Nanobody edits against Heliconius charithonia odorant binding protein 27a

Target, odorant binding protein 27a: MNTLWFFLFLSIALVNGRAISKVPPEYAGLILKAAAECIESTGVGADAIQKVVSATLEDSEPFKTFLYCFSSKSGYVDSNGHFIVDQMTKLIGNHKDKAKFIDTLNLCNKSEGGNTLDTMFQATVCFKENSPIHLTI

Starting nanobody (VHH): QVKLEESGGGLVQAGGSLRLSCAASGRTSPIYLAGWFRQTPGKERELVAAILVSVDITHYADSVKGRFTISRDNAKSTVYLQMNSLKPEDTAVYYCAALFENDPGSYWGPGTQVTVSS

Predicted structure:
Amino acid sequence: MNTLWFFLFLSIALVNGRAISKVPPEYAGLILKAAAECIESTGVGADAIQKVVSATLEDSEPFKTFLYCFSSKSGYVDSNGHFIVDQMTKLIGNHKDKAKFIDTLNLCNKSEGGNTLDTMFQATVCFKENSPIHLTI
Amino acid sequence: QVKLEESGGGLVQAGGSLRLSCAASGRTSPIYLAGWFRQTPGKERELVAAILVSVDITHYADSVKGRFTISRDNAKSTVYLQMNSLKPEDTAVYYCAALFENDPGSYWGPGTQVTVSS
Repeated sequence: MNTLWFFLFLSIALVNGRAISKVPPEYAGLILKAAAECIESTGVGADAIQKVVSATLEDSEPFKTFLYCFSSKSGYVDSNGHFIVDQMTKLIGNHKDKAKFIDTLNLCNKSEGGNTLDTMFQATVCFKENSPIHLTI
Repeated sequence: QVKLEESGGGLVQAGGSLRLSCAASGRTSPIYLAGWFRQTPGKERELVAAILVSVDITHYADSVKGRFTISRDNAKSTVYLQMNSLKPEDTAVYYCAALFENDPGSYWGPGTQVTVSS
């Protein structure tokens, strides 16, 4: 059974030494709020949210549109499509790999696409490939 | 075709209670995420409460926290909003929205009027 998911604030521990960290309860409600608020503007379905939760990144305009709406409303991505490092860092508290987590966010924020959605998508793919910590809800 | 229908709205005095129901028909896929929204004339639709069913996480707007409770009955494909200690400012059209597992769509009910008199 393949476990191919990885998420901006959701992680699967793999043989490559990545850790799983559950999002603190006080932030889980805000994440749910942001996802629900994106329903009307994006027409999102359960499959897109499940893909975000499983870190199954889809290179499609509908998925990227939802991911941007969700990440922006959650306070994790700025208007340029880059991670807001301080906000992302709050999700892991004092995790032992915090310094590497921050370094990964800064590295991935060097991503530049042809527009905001492509920039955010490239940054998110970079984070999925390189993050030492996988977040779960 | 999936359809959502709200029920349980109506006129109630301040301090009273109502229970809204949102019943899904036409599909058997489990509810993945559901939310209650409300809208007053001249204002944007606002989120009142949401539930992410698979992990049993809920969210409530600050204005209703402690007074409203979202719940679901998976066997009946129904989402509820228990509204207690109702205030005149809770007067609105209440809409249910739901997302279903393995379904790319999001679905909305037609809305139900809740009127709280002083």

The starting design sat against a helical surface of the target. Binder L33 in CDR1 and A50, L52, I57 and H59 in CDR2 gathered around target L32, while binder Y32 in CDR1 and L99 in CDR3 covered a neighbouring patch around target A46 and I49. CDR3 also made hydrogen bonds to the backbone of target V44 and G45. The nanobody framework lay along the target between K33 and E40, with a salt bridge from binder R45 to target E40.

Every structure and every effect on binding described here was a computed prediction, not a measurement. Residues were numbered sequentially along each chain, without an antibody numbering scheme. Each candidate was made from and compared with the best design so far, called the reference.

1. I51V shortened a CDR2 isoleucine that only grazed target L32. Predicted binding was essentially unchanged, and the starting design remained the reference. Valine kept the same marginal contact, which suggested that the missing carbon had contributed little to the interface.

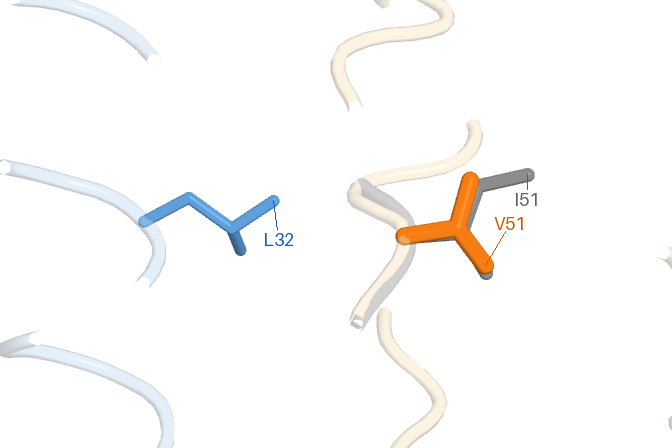
The I51V edit beside target L32, with the old side chain in gray, the new one in orange and the target in blue. These views use one predicted model apiece and draw its polar contacts as dashes; only those that persist from model to model count as bonds in the text.

2. H59L put an aliphatic side chain in place of the CDR2 histidine that rested against target L32 and K33. The candidate was a far poorer predicted binder and was dropped. It could not be placed reliably on the target, so its contacts were unknown. A flat ring with polar nitrogens may have suited the boundary between a leucine and a lysine better than a purely nonpolar group did.

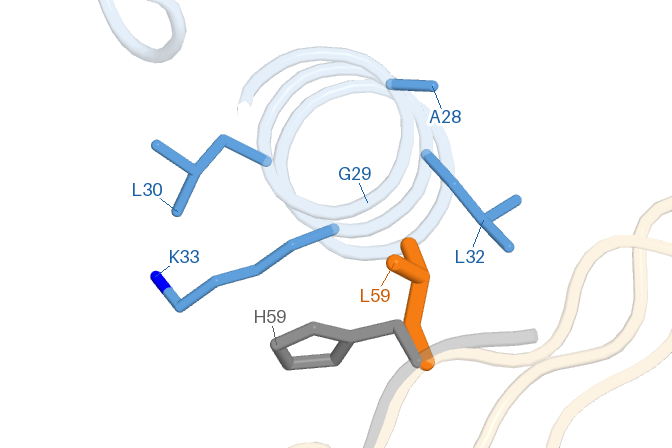
H59L overlaid on the reference pose, with target A28, G29, L30, L32 and K33.

3. A50S added a hydroxyl to the CDR2 alanine whose methyl group met target L32. Predicted binding was greatly reduced, and alanine stayed. No dependable binding arrangement emerged. One plausible cost was burying a polar group against leucine, whose side chain offers no hydrogen bond to replace those made with water.

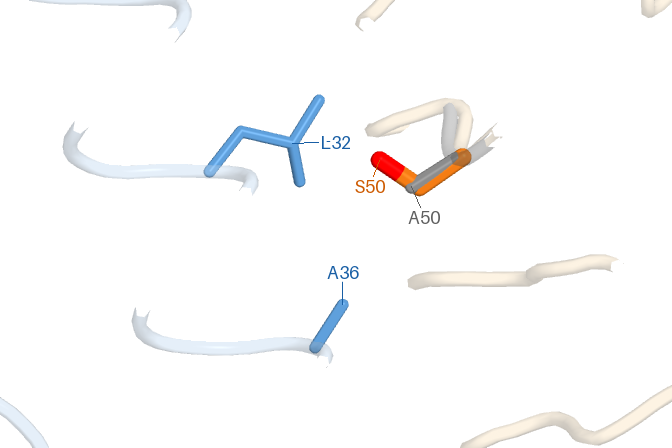
A50S superimposed on the reference pose, beside target L32 and A36.

4. Y32L exchanged the CDR1 tyrosine, which lay across target A46, I49 and Q50, for leucine. The edit was expected to reduce affinity sharply and was not kept. The position of the nanobody became uncertain. Leucine, though hydrophobic, probably lacked the reach and broad aromatic face needed to cover this stretch of helix.

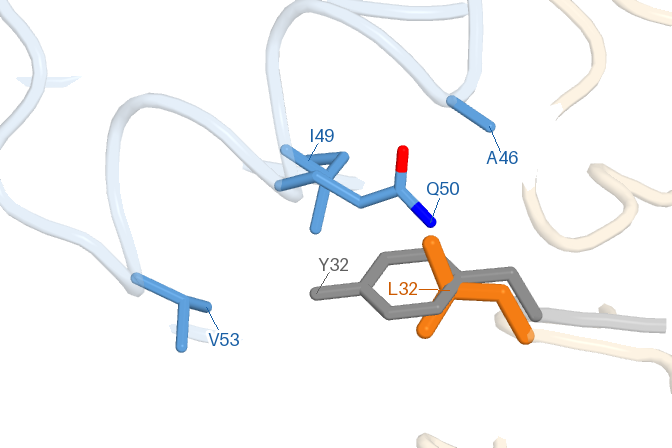
Y32L with target A46, I49, Q50 and V53.

5. S106L replaced the CDR3 serine that was hydrogen bonded to the backbone of target V44. This made a much poorer predicted binder, and the reference stood. The modelled complex was too uncertain to show new contacts. The leucine side chain could not supply a hydrogen bond, and its bulk may also have hindered a close approach to the target loop.

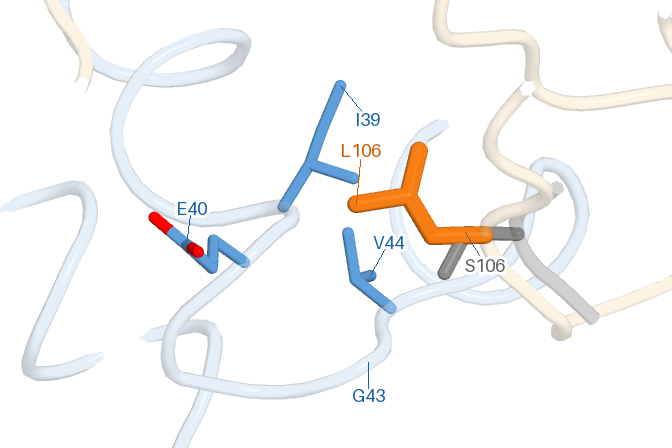
S106L laid onto the reference pose, with target I39, E40, G43 and V44.

6. S106K changed the same serine, the partner of the target V44 backbone, to a long, positively charged residue. Predicted binding was strongly reduced, so serine was retained. No reliable complex was obtained, even though lysine can donate hydrogen bonds and the acidic target E40 was nearby. Taken with S106L, this suggested that the position needed a short side chain and that polarity alone was insufficient.

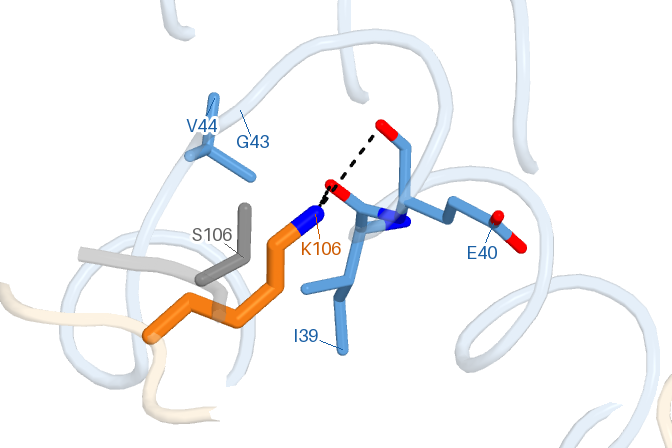
S106K near target I39, E40, G43 and V44.

7. L33I moved the branch point of the CDR1 leucine that touched target L32. The candidate was a far poorer predicted binder and was set aside. Isoleucine still touched target L32, so the contacts did not explain the loss. Branching next to the backbone may have fitted the binder loop less well.

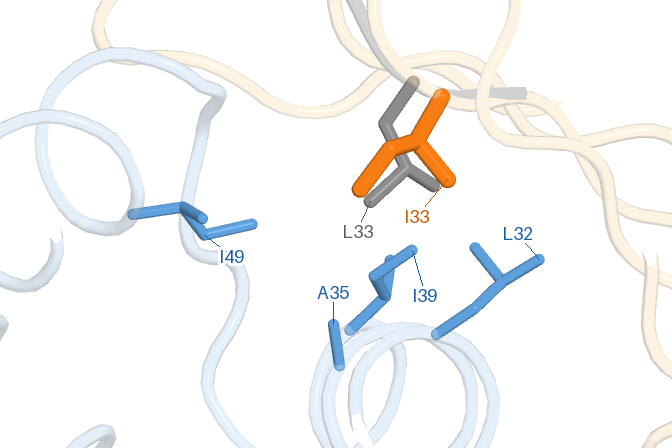
L33I with target L32, A35, I39 and I49.

8. L99Y introduced a phenol ring at the CDR3 leucine nestled among target I39, G45, A46 and I49. A large reduction in affinity was expected, and the edit was discarded. The candidate had no well-defined placement on the target. Glycine and alanine let a partner come close to the backbone, and a long, rigid ring may not have fitted the space that leucine occupied.

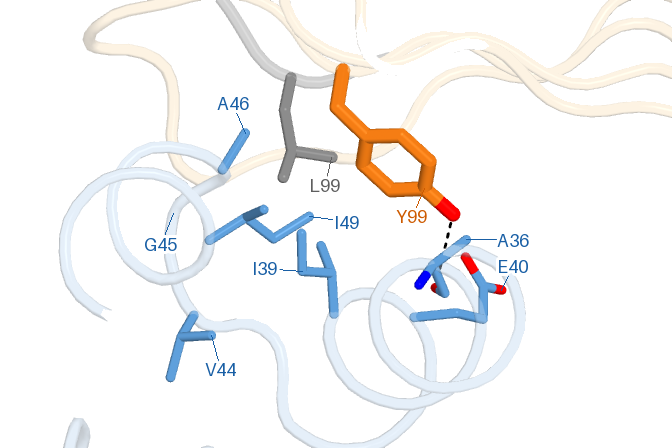
L99Y among target A36, I39, E40, V44, G45, A46 and I49.

9. L99F placed an aromatic ring without a hydroxyl where binder L99 met target I39, G45, A46 and I49. Predicted binding was again greatly reduced, and leucine remained. This complex was also unresolved. Since both aromatic residues fared badly, ring size or shape was a likelier cause than the polarity of tyrosine.

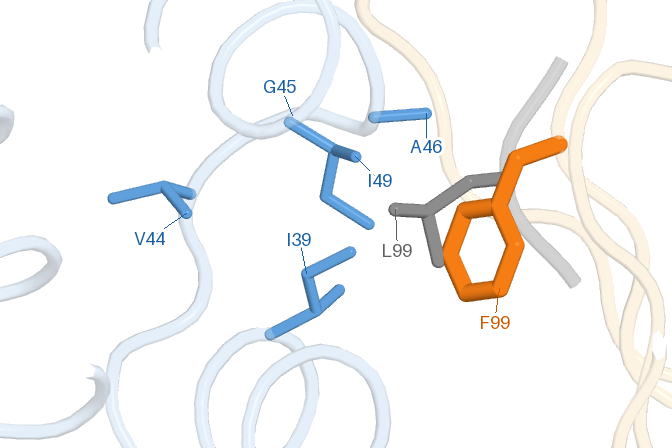
L99F among target I39, V44, G45, A46 and I49.

10. L33F placed an aromatic ring where the CDR1 leucine met target L32. The candidate was a better predicted binder and became the reference. Binder F33 retained target L32 and also reached A36 and I39, while binder F37 gained a contact with target E40. In exchange, binder L47 lost target E37, binder W108 lost target I39, and binder S106 lost its hydrogen bond to the target V44 backbone. Broader nonpolar coverage of the helix apparently outweighed these losses. Isoleucine, the same size as leucine, had offered no such extra reach.

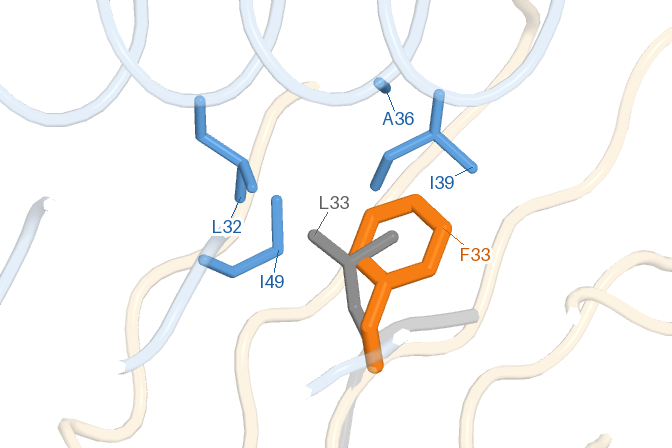
L33F with target L32, A36, I39 and I49.

11. A50M, made on the reference that now carried F33, lengthened the small CDR2 side chain facing target L32. The edit was expected to reduce affinity substantially and was not carried forward. No trustworthy fit to the target was found. Methionine preserved the nonpolar character of the position, so lack of room was the more likely problem.

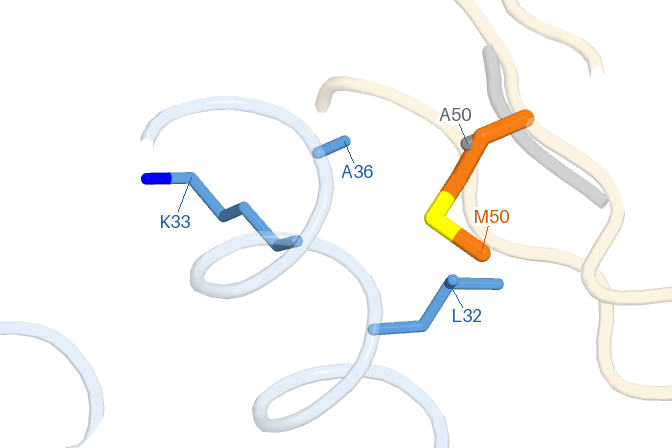
A50M overlaid on the reference pose, with target L32, K33 and A36.

12. L52E substituted glutamate for the CDR2 leucine that leaned on target L32. The result was a far poorer predicted binder, leaving the reference as it was. Contacts for the glutamate could not be assigned with confidence. The edit probably removed useful hydrophobic contact while bringing a carboxylate, which is costly to strip of water, up to a nonpolar surface.

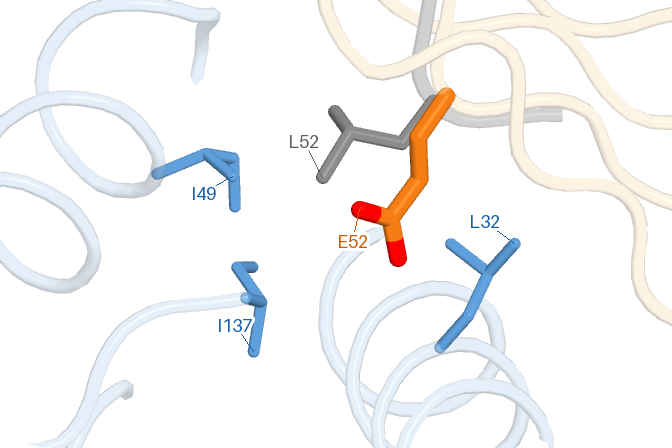
L52E superimposed on the reference pose, with target L32, I49 and I137.

13. F100W enlarged a CDR3 aromatic residue that only brushed target A46. Predicted binding was much reduced, and phenylalanine was kept. Tryptophan made the same slight contact, and relative to the reference the candidate gained a backbone hydrogen bond between binder P104 and target G45. These contacts did not account for the outcome. An effect of the larger ring on the shape of CDR3 was one possibility.

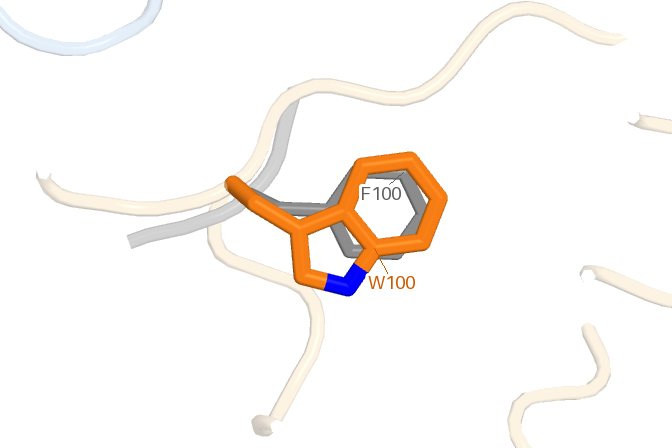
F100W, with no target residue close enough to be drawn.

14. I57S put a small polar residue in place of the CDR2 isoleucine, which in this reference contacted target A28, L32 and I137. The candidate was a much poorer predicted binder and was rejected. Its orientation on the target was uncertain. The former partners were all nonpolar, and serine presumably offered them too little hydrocarbon surface.

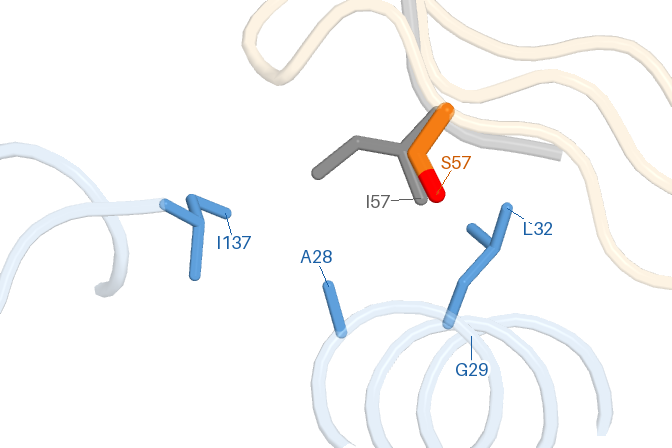
I57S laid onto the reference pose, with target A28, G29, L32 and I137.

15. A50Y swapped the CDR2 alanine next to target L32 for a large aromatic residue. Predicted binding was severely reduced, and the reference did not change. The nanobody adopted a different pose, in which binder Y50 hydrogen bonded to the backbone of target A46 and lay against target I49. These new contacts likely reflected displacement by a ring too large for the original arrangement. With serine and methionine also disfavored, the position appeared to need a side chain that was both small and nonpolar.

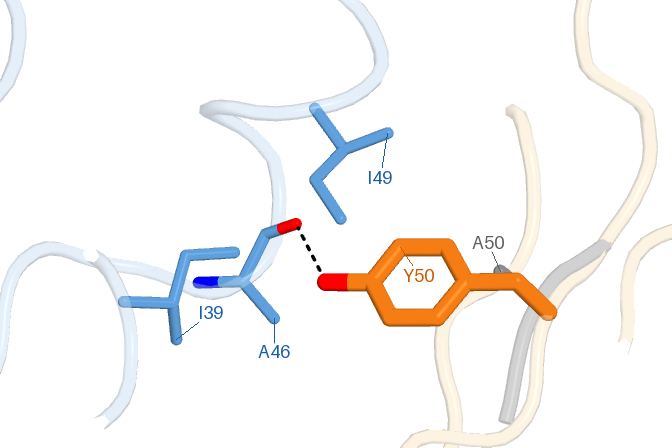
A50Y with target I39, A46 and I49, the previous binder overlaid on the candidate's pose.

16. I57L moved the branch point of the CDR2 isoleucine that touched target A28, L32 and I137. The edit was expected to enhance affinity, and L33F/I57L became the reference. Binder L57 kept target A28 and L32 but no longer contacted I137, so the contacts alone did not explain the gain. Leucine may have presented its hydrophobic surface in a better-fitting shape, or eased crowding near the binder backbone.

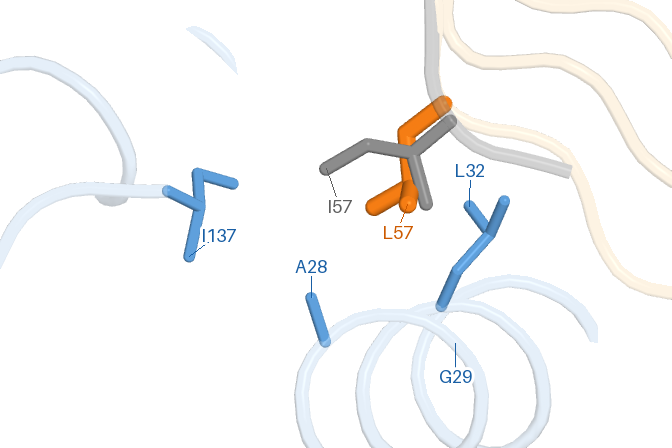
I57L with target A28, G29, L32 and I137.

17. L57T replaced the newly installed leucine, which lay against target A28 and L32, with threonine. This candidate was a far poorer predicted binder, and leucine stayed. The computation did not settle on a reliable complex. Threonine, like serine, is shorter and more polar than either leucine or isoleucine, which supported the inference that this position needed a substantial nonpolar side chain.

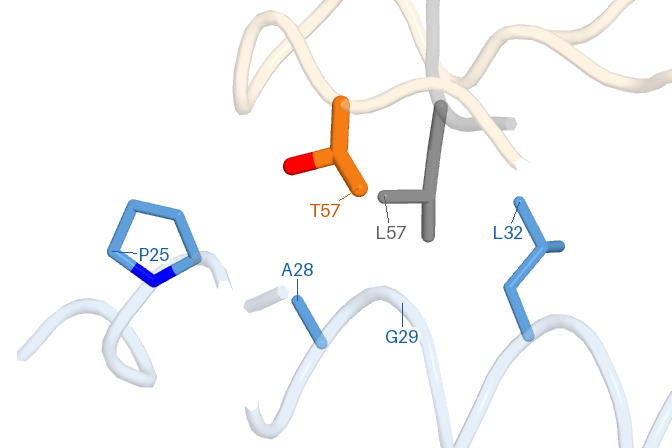
L57T with target P25, A28, G29 and L32.

18. L52V shortened a CDR2 leucine whose contact in the current reference was target I49. Predicted binding was greatly reduced, and the edit was not adopted. No clear binding mode remained. Valine may have been too short to reach the target, or awkwardly branched. Together with L52E, the result suggested that both the shape and the hydrophobicity of leucine mattered here.

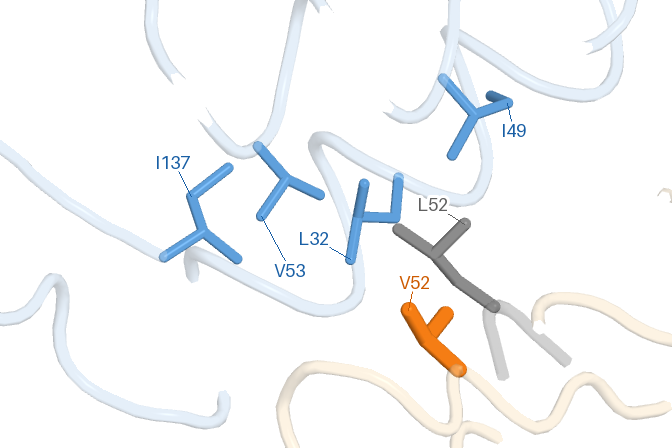
L52V with target L32, I49, V53 and I137.

The best design overall was candidate 16, carrying L33F/I57L. It was a far better predicted binder than the starting nanobody, and its interface was modelled with confidence.

Final nanobody: QVKLEESGGGLVQAGGSLRLSCAASGRTSPIYFAGWFRQTPGKERELVAAILVSVDLTHYADSVKGRFTISRDNAKSTVYLQMNSLKPEDTAVYYCAALFENDPGSYWGPGTQVTVSS

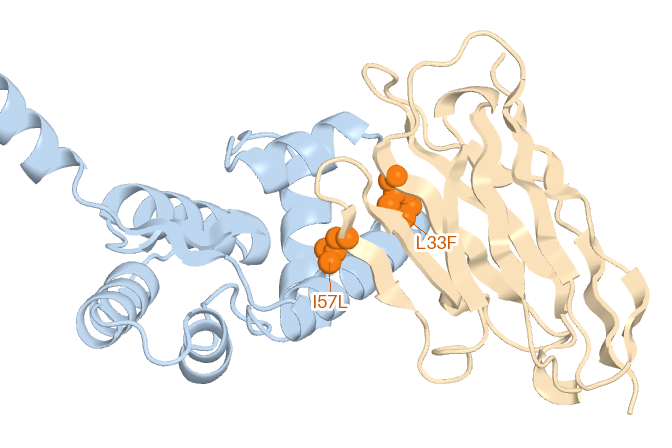
The whole final complex, with the target in pale blue, the binder in pale orange and the L33F/I57L side chains as orange spheres.

Against this target, the predictions favored closely fitted, mostly nonpolar coverage of the helical surface. Target L32 was the centre of one cluster, surrounded by binder F33, A50, L57 and H59. The preferred side chains were an aromatic ring at binder position 33, reaching target A36 and I39, a small alanine at 50, and leucine at 57, against target A28. Histidine at binder position 59 combined contact with target G29, L32 and K33 with a hydrogen bond to the G29 backbone. On the adjoining surface, the predictions favored binder Y32 across target A46, I49 and Q50, binder L52 against target I49, and binder L99 against target I39, G45 and A46.

Around these clusters, a short polar side chain was favored at binder position 106, where serine bonded to the backbone of target G43 in the final model. Binder R45 kept its salt bridge to target E40, which binder F37 and W108 also contacted. Binder L47 covered target K33 and A36, and binder V55 met target I137. V55 and the framework positions were never edited, so their preferences remained untested.

On the binder, the predictions disfavored polar or charged replacements at 50, 52 and 57, extra bulk at 50, 99, 100 and 106, and leucine in place of the rings at 32 and 59. Side chains branched next to the backbone also did worse than leucine at 33, 52 and 57. Hydrophobicity alone was therefore a poor guide, and predicted binding was best when the length and shape of each side chain suited its own patch of the target.